Designing a minibinder against a minor tail protein

The target is a minor tail protein, or possibly one domain of it. The site includes its N-terminal tail, the helix that follows, and several strands with their neighboring loops.

Target sequence: MGIPNATHKAASDAIAALGDWISVHTGAAGTTGANEATGGGYAREQTSWTSGSTGTNTGDEVEISVAAGTYVEGGIWSASSSGTFVGSEAFDDGDVEVSGSGASISVTPRIVA

Starting minibinder, 63 residues: LKEGEKIIHKSENGQLTLTFFIENGELKVKATDAQGLSSVVVIPKDDKDFDDDDIDHYLVFDV

In silico complex, binder last:
Amino acid sequence: MGIPNATHKAASDAIAALGDWISVHTGAAGTTGANEATGGGYAREQTSWTSGSTGTNTGDEVEISVAAGTYVEGGIWSASSSGTFVGSEAFDDGDVEVSGSGASISVTPRIVA
Amino acid sequence: LKEGEKIIHKSENGQLTLTFFIENGELKVKATDAQGLSSVVVIPKDDKDFDDDDIDHYLVFDV
């Protein structure tokens, strides 16, 4: 016996409502959003959540400018700057190493509840 | 789950808390981040009892 899809959807929607600004981090973000990227023209980029019927909010892919370095987590924030930190997770396929100038990371976020 | 009771599920990494409760006869879920900001969504017509083990959530960042 499982939780109904409507409950999964409501939980995912509640999380999505906290924020839609995507960050990348050079280390574990913790509970405060630590280790957020700097330099290379970096700014958080806004996704748009599409709420599925089974508890997955899928965000549009965003392209985030970054300086050369190693990036380990993606994050979600409530605002383009400052705001509150919603959460983070290590990139699904492992760390991203970026070299050279003018680089970016394309991130597709999802919230699964 | 009865009026006045709640089910609280905290993520392993401490970032998010989901709280399920009944208010004015409606089942609701509140998502709260570590800084205390929250949102609330109404769950339509869910009258099943469920325990904390049925509730989970995670984020995915596909690069």

All structures and binding effects described here are computed, and none has been measured. Each mutant is built on and compared with the working design, the best one so far. Edits always refer to binder residues.

1. Q: Binder Asp33 hydrogen-bonds to target Thr84, while binder Asp62 pairs its backbone with target Thr108, close to target Asp93. What does p.Asp33Ser + p.Asp62Lys do?
A: The mutant is favored by the calculation and becomes the working design. Ser33 only grazes the target, and Lys62 keeps the backbone bond. Binder Gln35 trades a hydrogen bond to target Phe85 for contact with target Thr32. Relief of repulsion from Asp93 is a plausible reason, though neither edit is tested alone.

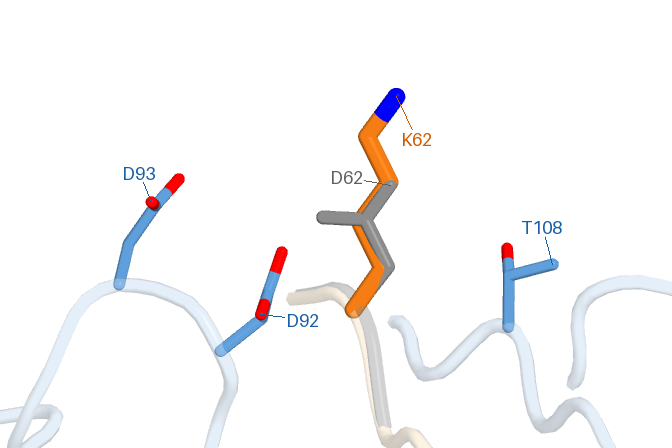
The p.Asp62Lys edit, with the old side chain in gray, the new one in orange, and target Asp92, Asp93 and Thr108 in blue. Throughout, dashed lines are the polar contacts of just the one model drawn; the description keeps to bonds found in a majority of the models.

2. Q: Phe61, on the binder's last strand, fills a pocket that includes target Gly74, Gly75, Ile76, Phe91 and Pro109. How does p.Phe61Met compare?
A: The calculation is essentially indifferent, and Phe61 stays. Met61 keeps the backbone bond to target Asp92 and the pocket contacts except Ser88, suggesting that a flexible nonpolar chain can stand in for the ring.

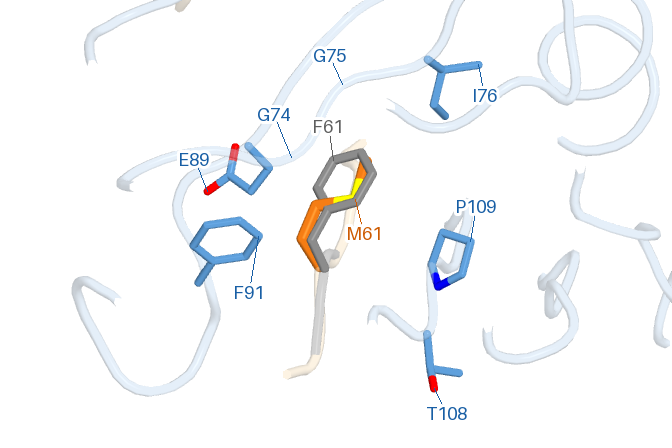
The p.Phe61Met edit among target Gly74, Gly75, Ile76, Phe91 and Pro109.

3. Q: Binder Leu16, on the second strand, rests against target Ile15 and Val86, while binder Asp46, in a loop, has no lasting contact. What follows from p.Leu16Phe + p.Asp46Leu?
A: This pair is disfavored and dropped. Phe16 additionally reaches target Leu18 and Gly87, but binder Gln15 loses contact with target Phe85, and Leu46 finds no partner. The ring may disturb its neighbors, or an exposed leucine may be costly.

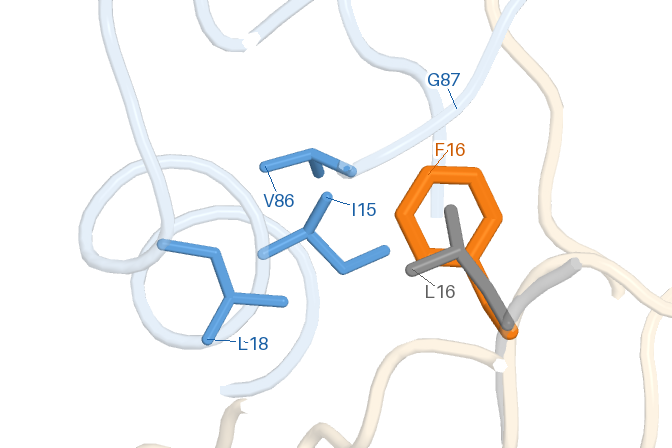
The p.Leu16Phe edit with target Ile15, Leu18, Val86 and Gly87.

4. Q: Ala31, on the binder's third strand, faces Ala14 and Ile15 of the target helix. What happens with p.Ala31Phe?
A: It is strongly disfavored by the calculation, which finds no reliable bound arrangement. The strand probably lies too close to the helix to admit a ring.

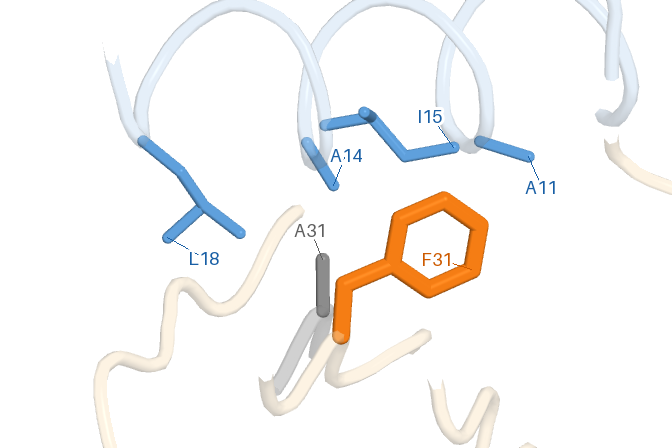
The p.Ala31Phe edit beside target Ala11, Ala14, Ile15 and Leu18.

5. Q: Binder Ala31 meets target Ala14 and Ile15, and binder Leu37, a strand over, touches target Leu18 and Thr84. How does p.Ala31Tyr + p.Leu37Ile fare?
A: The calculation strongly disfavors it. The binder cannot be placed with confidence, so its new contacts are unknown. Bulk at position 31 is the likely cause, given mutant 4, and the effect of Ile37 cannot be separated.

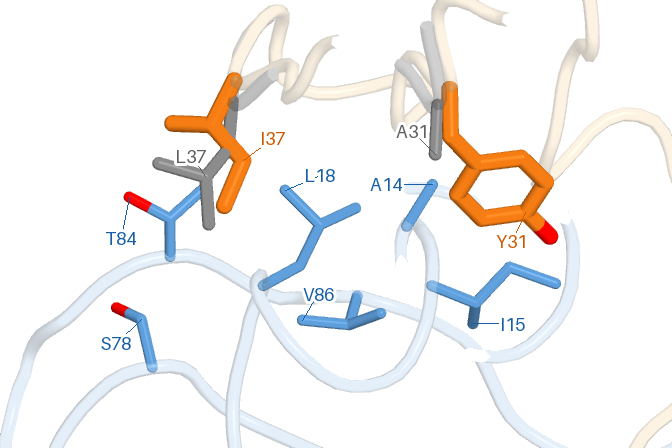
The p.Ala31Tyr + p.Leu37Ile edits near target Ala14, Ile15, Leu18 and Thr84.

6. Q: Binder Lys62 pairs with target Thr108 through its backbone. What is the effect of p.Lys62Arg?
A: The result is about neutral, so lysine remains. Arg62 makes the same bond and carries the same charge, which may be all this position needs.

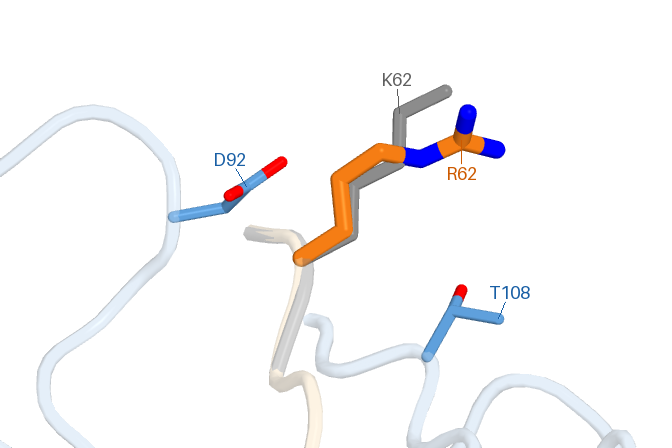
The p.Lys62Arg edit with target Asp92 and Thr108.

7. Q: Asp56, in the loop before the binder's last strand, only brushes target Val112 and Ala113. What comes of p.Asp56Tyr?
A: The edit is favored by the calculation and joins the working design. Tyr56 has no persistent target contact, so contacts do not explain the gain. Removing a charge from this very acidic loop might change how it settles.

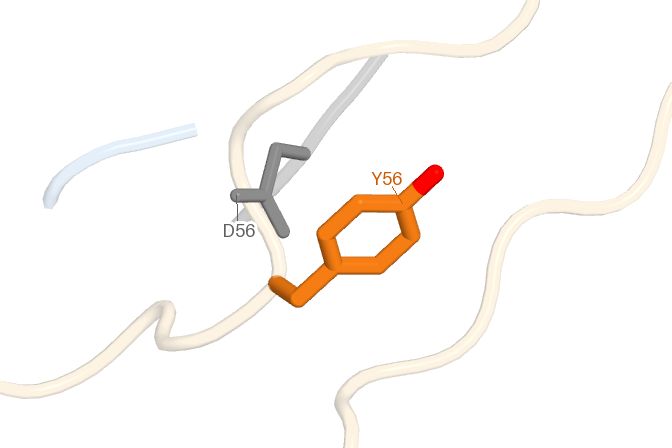
The p.Asp56Tyr edit, with the old binder laid onto the new pose and no target residue near enough to draw.

8. Q: In the binder's loops, Ala34 touches target Thr31, and Ile43 lies against target Thr7 and Ala10. How does p.Ala34Asn + p.Ile43Met compare?
A: It is disfavored, and neither edit is kept. Both new residues retain the old partners, leaving the cause unclear.

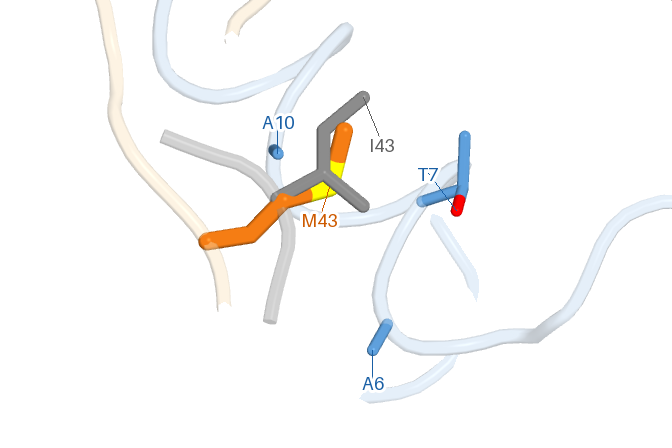
The p.Ile43Met edit near target Ala6, Thr7 and Ala10.

9. Q: Binder Ala31 sits against target Ala14 and Ile15. Binder Tyr58 also touches Ile15 and pairs its backbone with target Val112. What does p.Ala31Leu + p.Tyr58Phe do?
A: This mutant is strongly disfavored by the calculation, and no trustworthy complex emerges. Phe, Tyr and Leu at position 31 all accompany this result, which points to size rather than aromaticity. Phe58 cannot be judged separately.

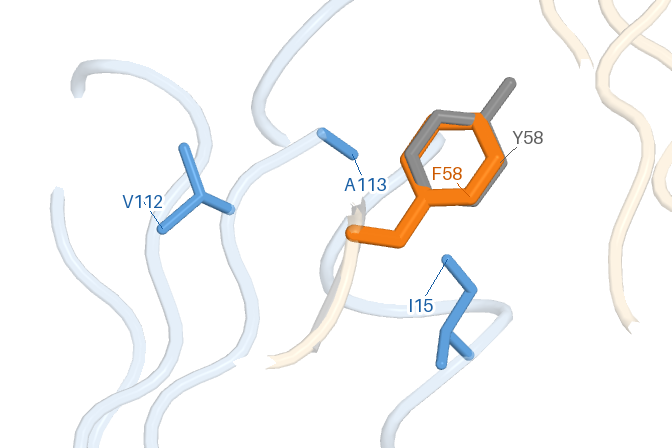
The p.Tyr58Phe edit with target Ile15, Val112 and Ala113.

10. Q: In the binder's long loop, Lys45 has no stable partner, and Ile55 contacts target Val112 and Ala113. What follows from p.Lys45Asp + p.Ile55Tyr?
A: The calculation favors the pair, and both enter the working design. Tyr55 spans target Ile3, His8 and Ala113, while Asp45 skims target Pro4 and Ala6. The larger ring may help by bridging the target's two ends, although Asp45 could also contribute.

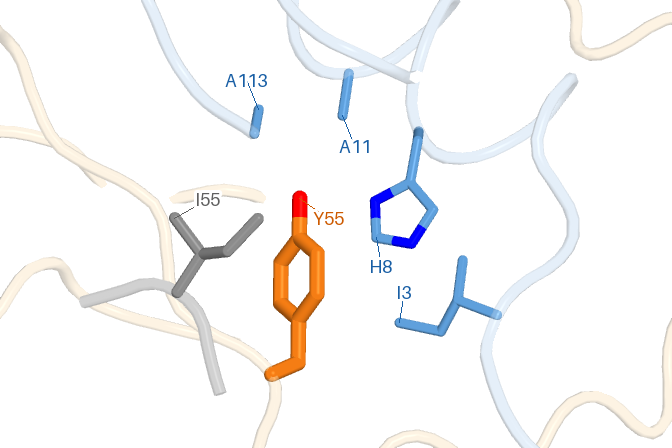
The p.Ile55Tyr edit among target Ile3, His8, Ala11 and Ala113, with the old binder laid onto the new pose.

11. Q: Binder loop residue Asp51 touches target Met1, and binder Leu59 nestles among target Ile76, Gly87, Ser88 and Ile111. How does p.Asp51Leu + p.Leu59Glu fare?
A: It is disfavored by the calculation. Glu59 gains a backbone bond to target Val112 but keeps only Ile111 of the old partners, and Leu51 just grazes target Thr7. A carboxylate probably suits this largely nonpolar patch poorly, though the loop edit may share the blame.

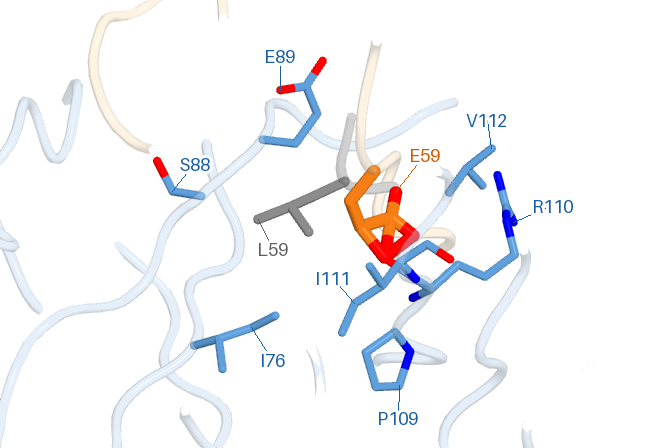
The p.Leu59Glu edit with target Ile76, Ser88, Ile111 and Val112.

12. Q: Binder Leu16 contacts target Ile15 and Val86, and binder Phe61 reaches target Phe91 and Val107 in its pocket. What happens with p.Leu16Glu + p.Phe61Tyr?
A: The combination is strongly disfavored. Glu16 loses Ile15, and Tyr61 hydrogen-bonds to the backbone of target Gly75 and Ile76 but gives up Phe91 and Val107. Both edits bring polar groups into nonpolar surroundings, a likely cost.

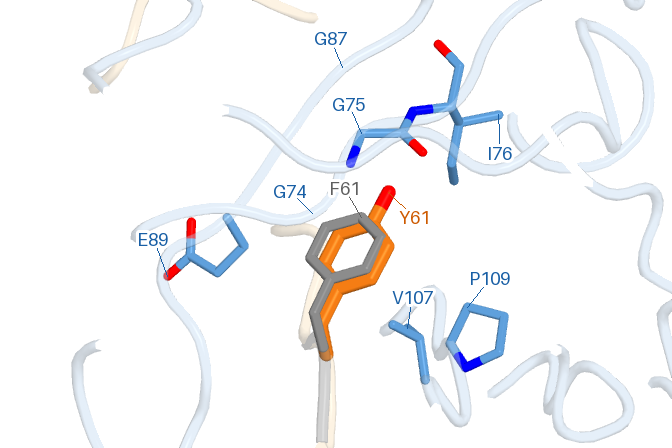
The p.Phe61Tyr edit among target Gly74, Gly75, Ile76 and Val107.

13. Q: Binder loop residue Gln15 hydrogen-bonds to target Gly30 and Ser88 and lies on target Phe85 and Gly87. Binder Leu18 touches target Ile15. What comes of p.Gln15Asn + p.Leu18Tyr?
A: The calculation strongly disfavors this mutant. Asn15 keeps Gly87 and the Ser88 side-chain bond but loses the backbone bonds and Phe85. Tyr18 bonds to the backbone of target Ala11 and reaches target Ala113, while binder Tyr55 loses target His8 and Ala113. Asparagine may be too short, and Tyr18 may crowd Tyr55.

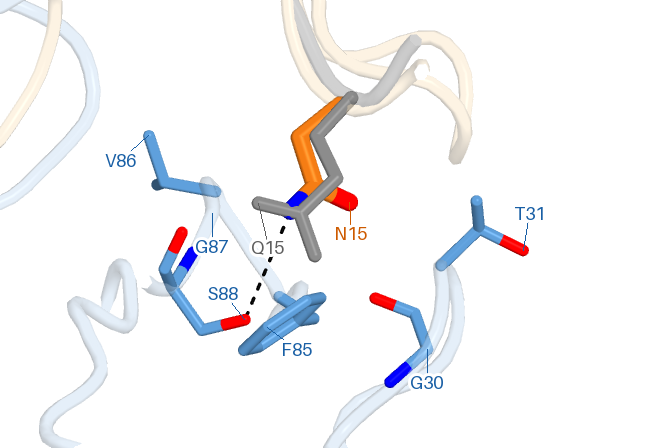
The p.Gln15Asn edit near target Gly30, Phe85, Gly87 and Ser88.

14. Q: Binder Phe61 occupies its pocket while pairing with the backbone of target Asp92. What does p.Phe61Tyr do alone?
A: It is strongly disfavored by the calculation. Tyr61 bonds to the backbone of target Ile76 but loses the Asp92 pairing and contact with target Phe91 and Val107. The hydroxyl apparently makes the ring sit differently, which could account for much of the result in mutant 12.

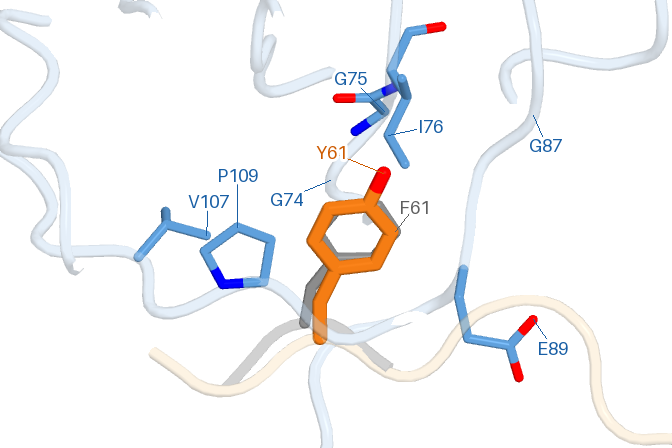
The p.Phe61Tyr edit with target Ile76, Glu89, Val107 and Pro109.

15. Q: Binder Phe20, on the second strand, covers target Thr7 and Ala11, and binder Phe50, in the long loop, covers target Ile3 and Pro4. How does p.Phe20Tyr + p.Phe50Ile compare?
A: The pair is disfavored. Tyr20 retains only Thr7, Ile50 scarcely reaches the target, and binder Tyr55 loses Ile3. Reduced nonpolar cover of the target's tail and helix may explain this, with neither edit isolated.

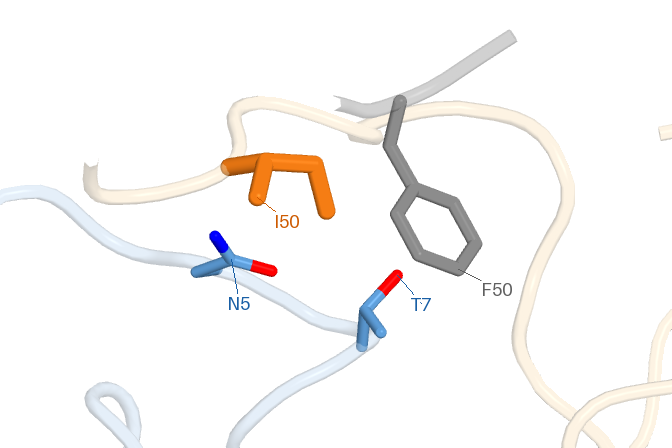
The p.Phe50Ile edit near target Asn5 and Thr7, with the old binder laid onto the new pose.

16. Q: Binder Asp51 contacts target Met1, and binder Phe61 sits against target Phe91 and Val107, among others. What follows from p.Asp51Met + p.Phe61Tyr?
A: This mutant is disfavored by the calculation and is not kept. Met51 has no lasting contact. Tyr61 bonds to the backbone of target Gly74 and Gly87 and again loses Phe91 and Val107. The penalty is milder than for Tyr61 alone, for reasons the contacts leave uncertain: the pairing with target Asp92 survives here, but it also does in mutant 12.

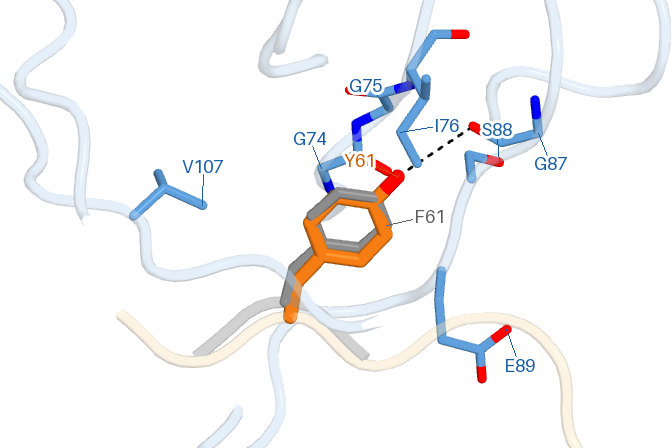
The p.Phe61Tyr edit beside target Gly74, Ile76, Gly87 and Val107.

The best design overall is mutant 10, which carries p.Asp33Ser + p.Lys45Asp + p.Ile55Tyr + p.Asp56Tyr + p.Asp62Lys. The calculation strongly favors it over the start and predicts its interface with confidence.

Final sequence: LKEGEKIIHKSENGQLTLTFFIENGELKVKATSAQGLSSVVVIPDDDKDFDDDDYYHYLVFKV

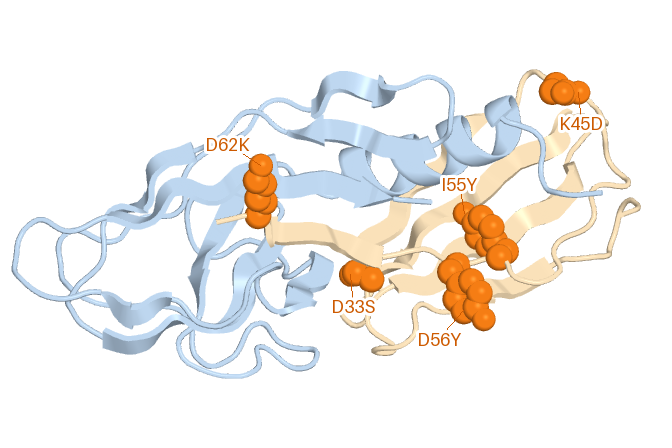
The final complex, with the target in pale blue, the binder in pale orange and the side chains that differ from the start as orange spheres.

The predictions favor a binder whose last strand pairs with the target's backbone, through binder positions 58, 60, 61 and 62, and lays nonpolar Leu59, Phe61 and Val63 against the target's strands. Position 61 accepts Phe or Met, whereas every mutant with Tyr there is disfavored despite new hydrogen bonds. Lys and Arg serve about equally at binder position 62, near the acidic target Asp93.

Against the target helix, the predictions favor a small Ala at binder position 31, surrounded by the binder's nonpolar Leu16, Leu18 and Phe20, with Gln15 long enough to reach the target's backbone nearby. In the binder's long loop, the favored design has Phe50 and Tyr55 against the target's N-terminal region, and Tyr rather than Asp at 56. The clearest things to avoid are bulk at binder position 31 and tyrosine at 61. Acidic side chains at 16 or 59 and a shorter one at 15 also look unfavorable, though that evidence comes only from paired edits.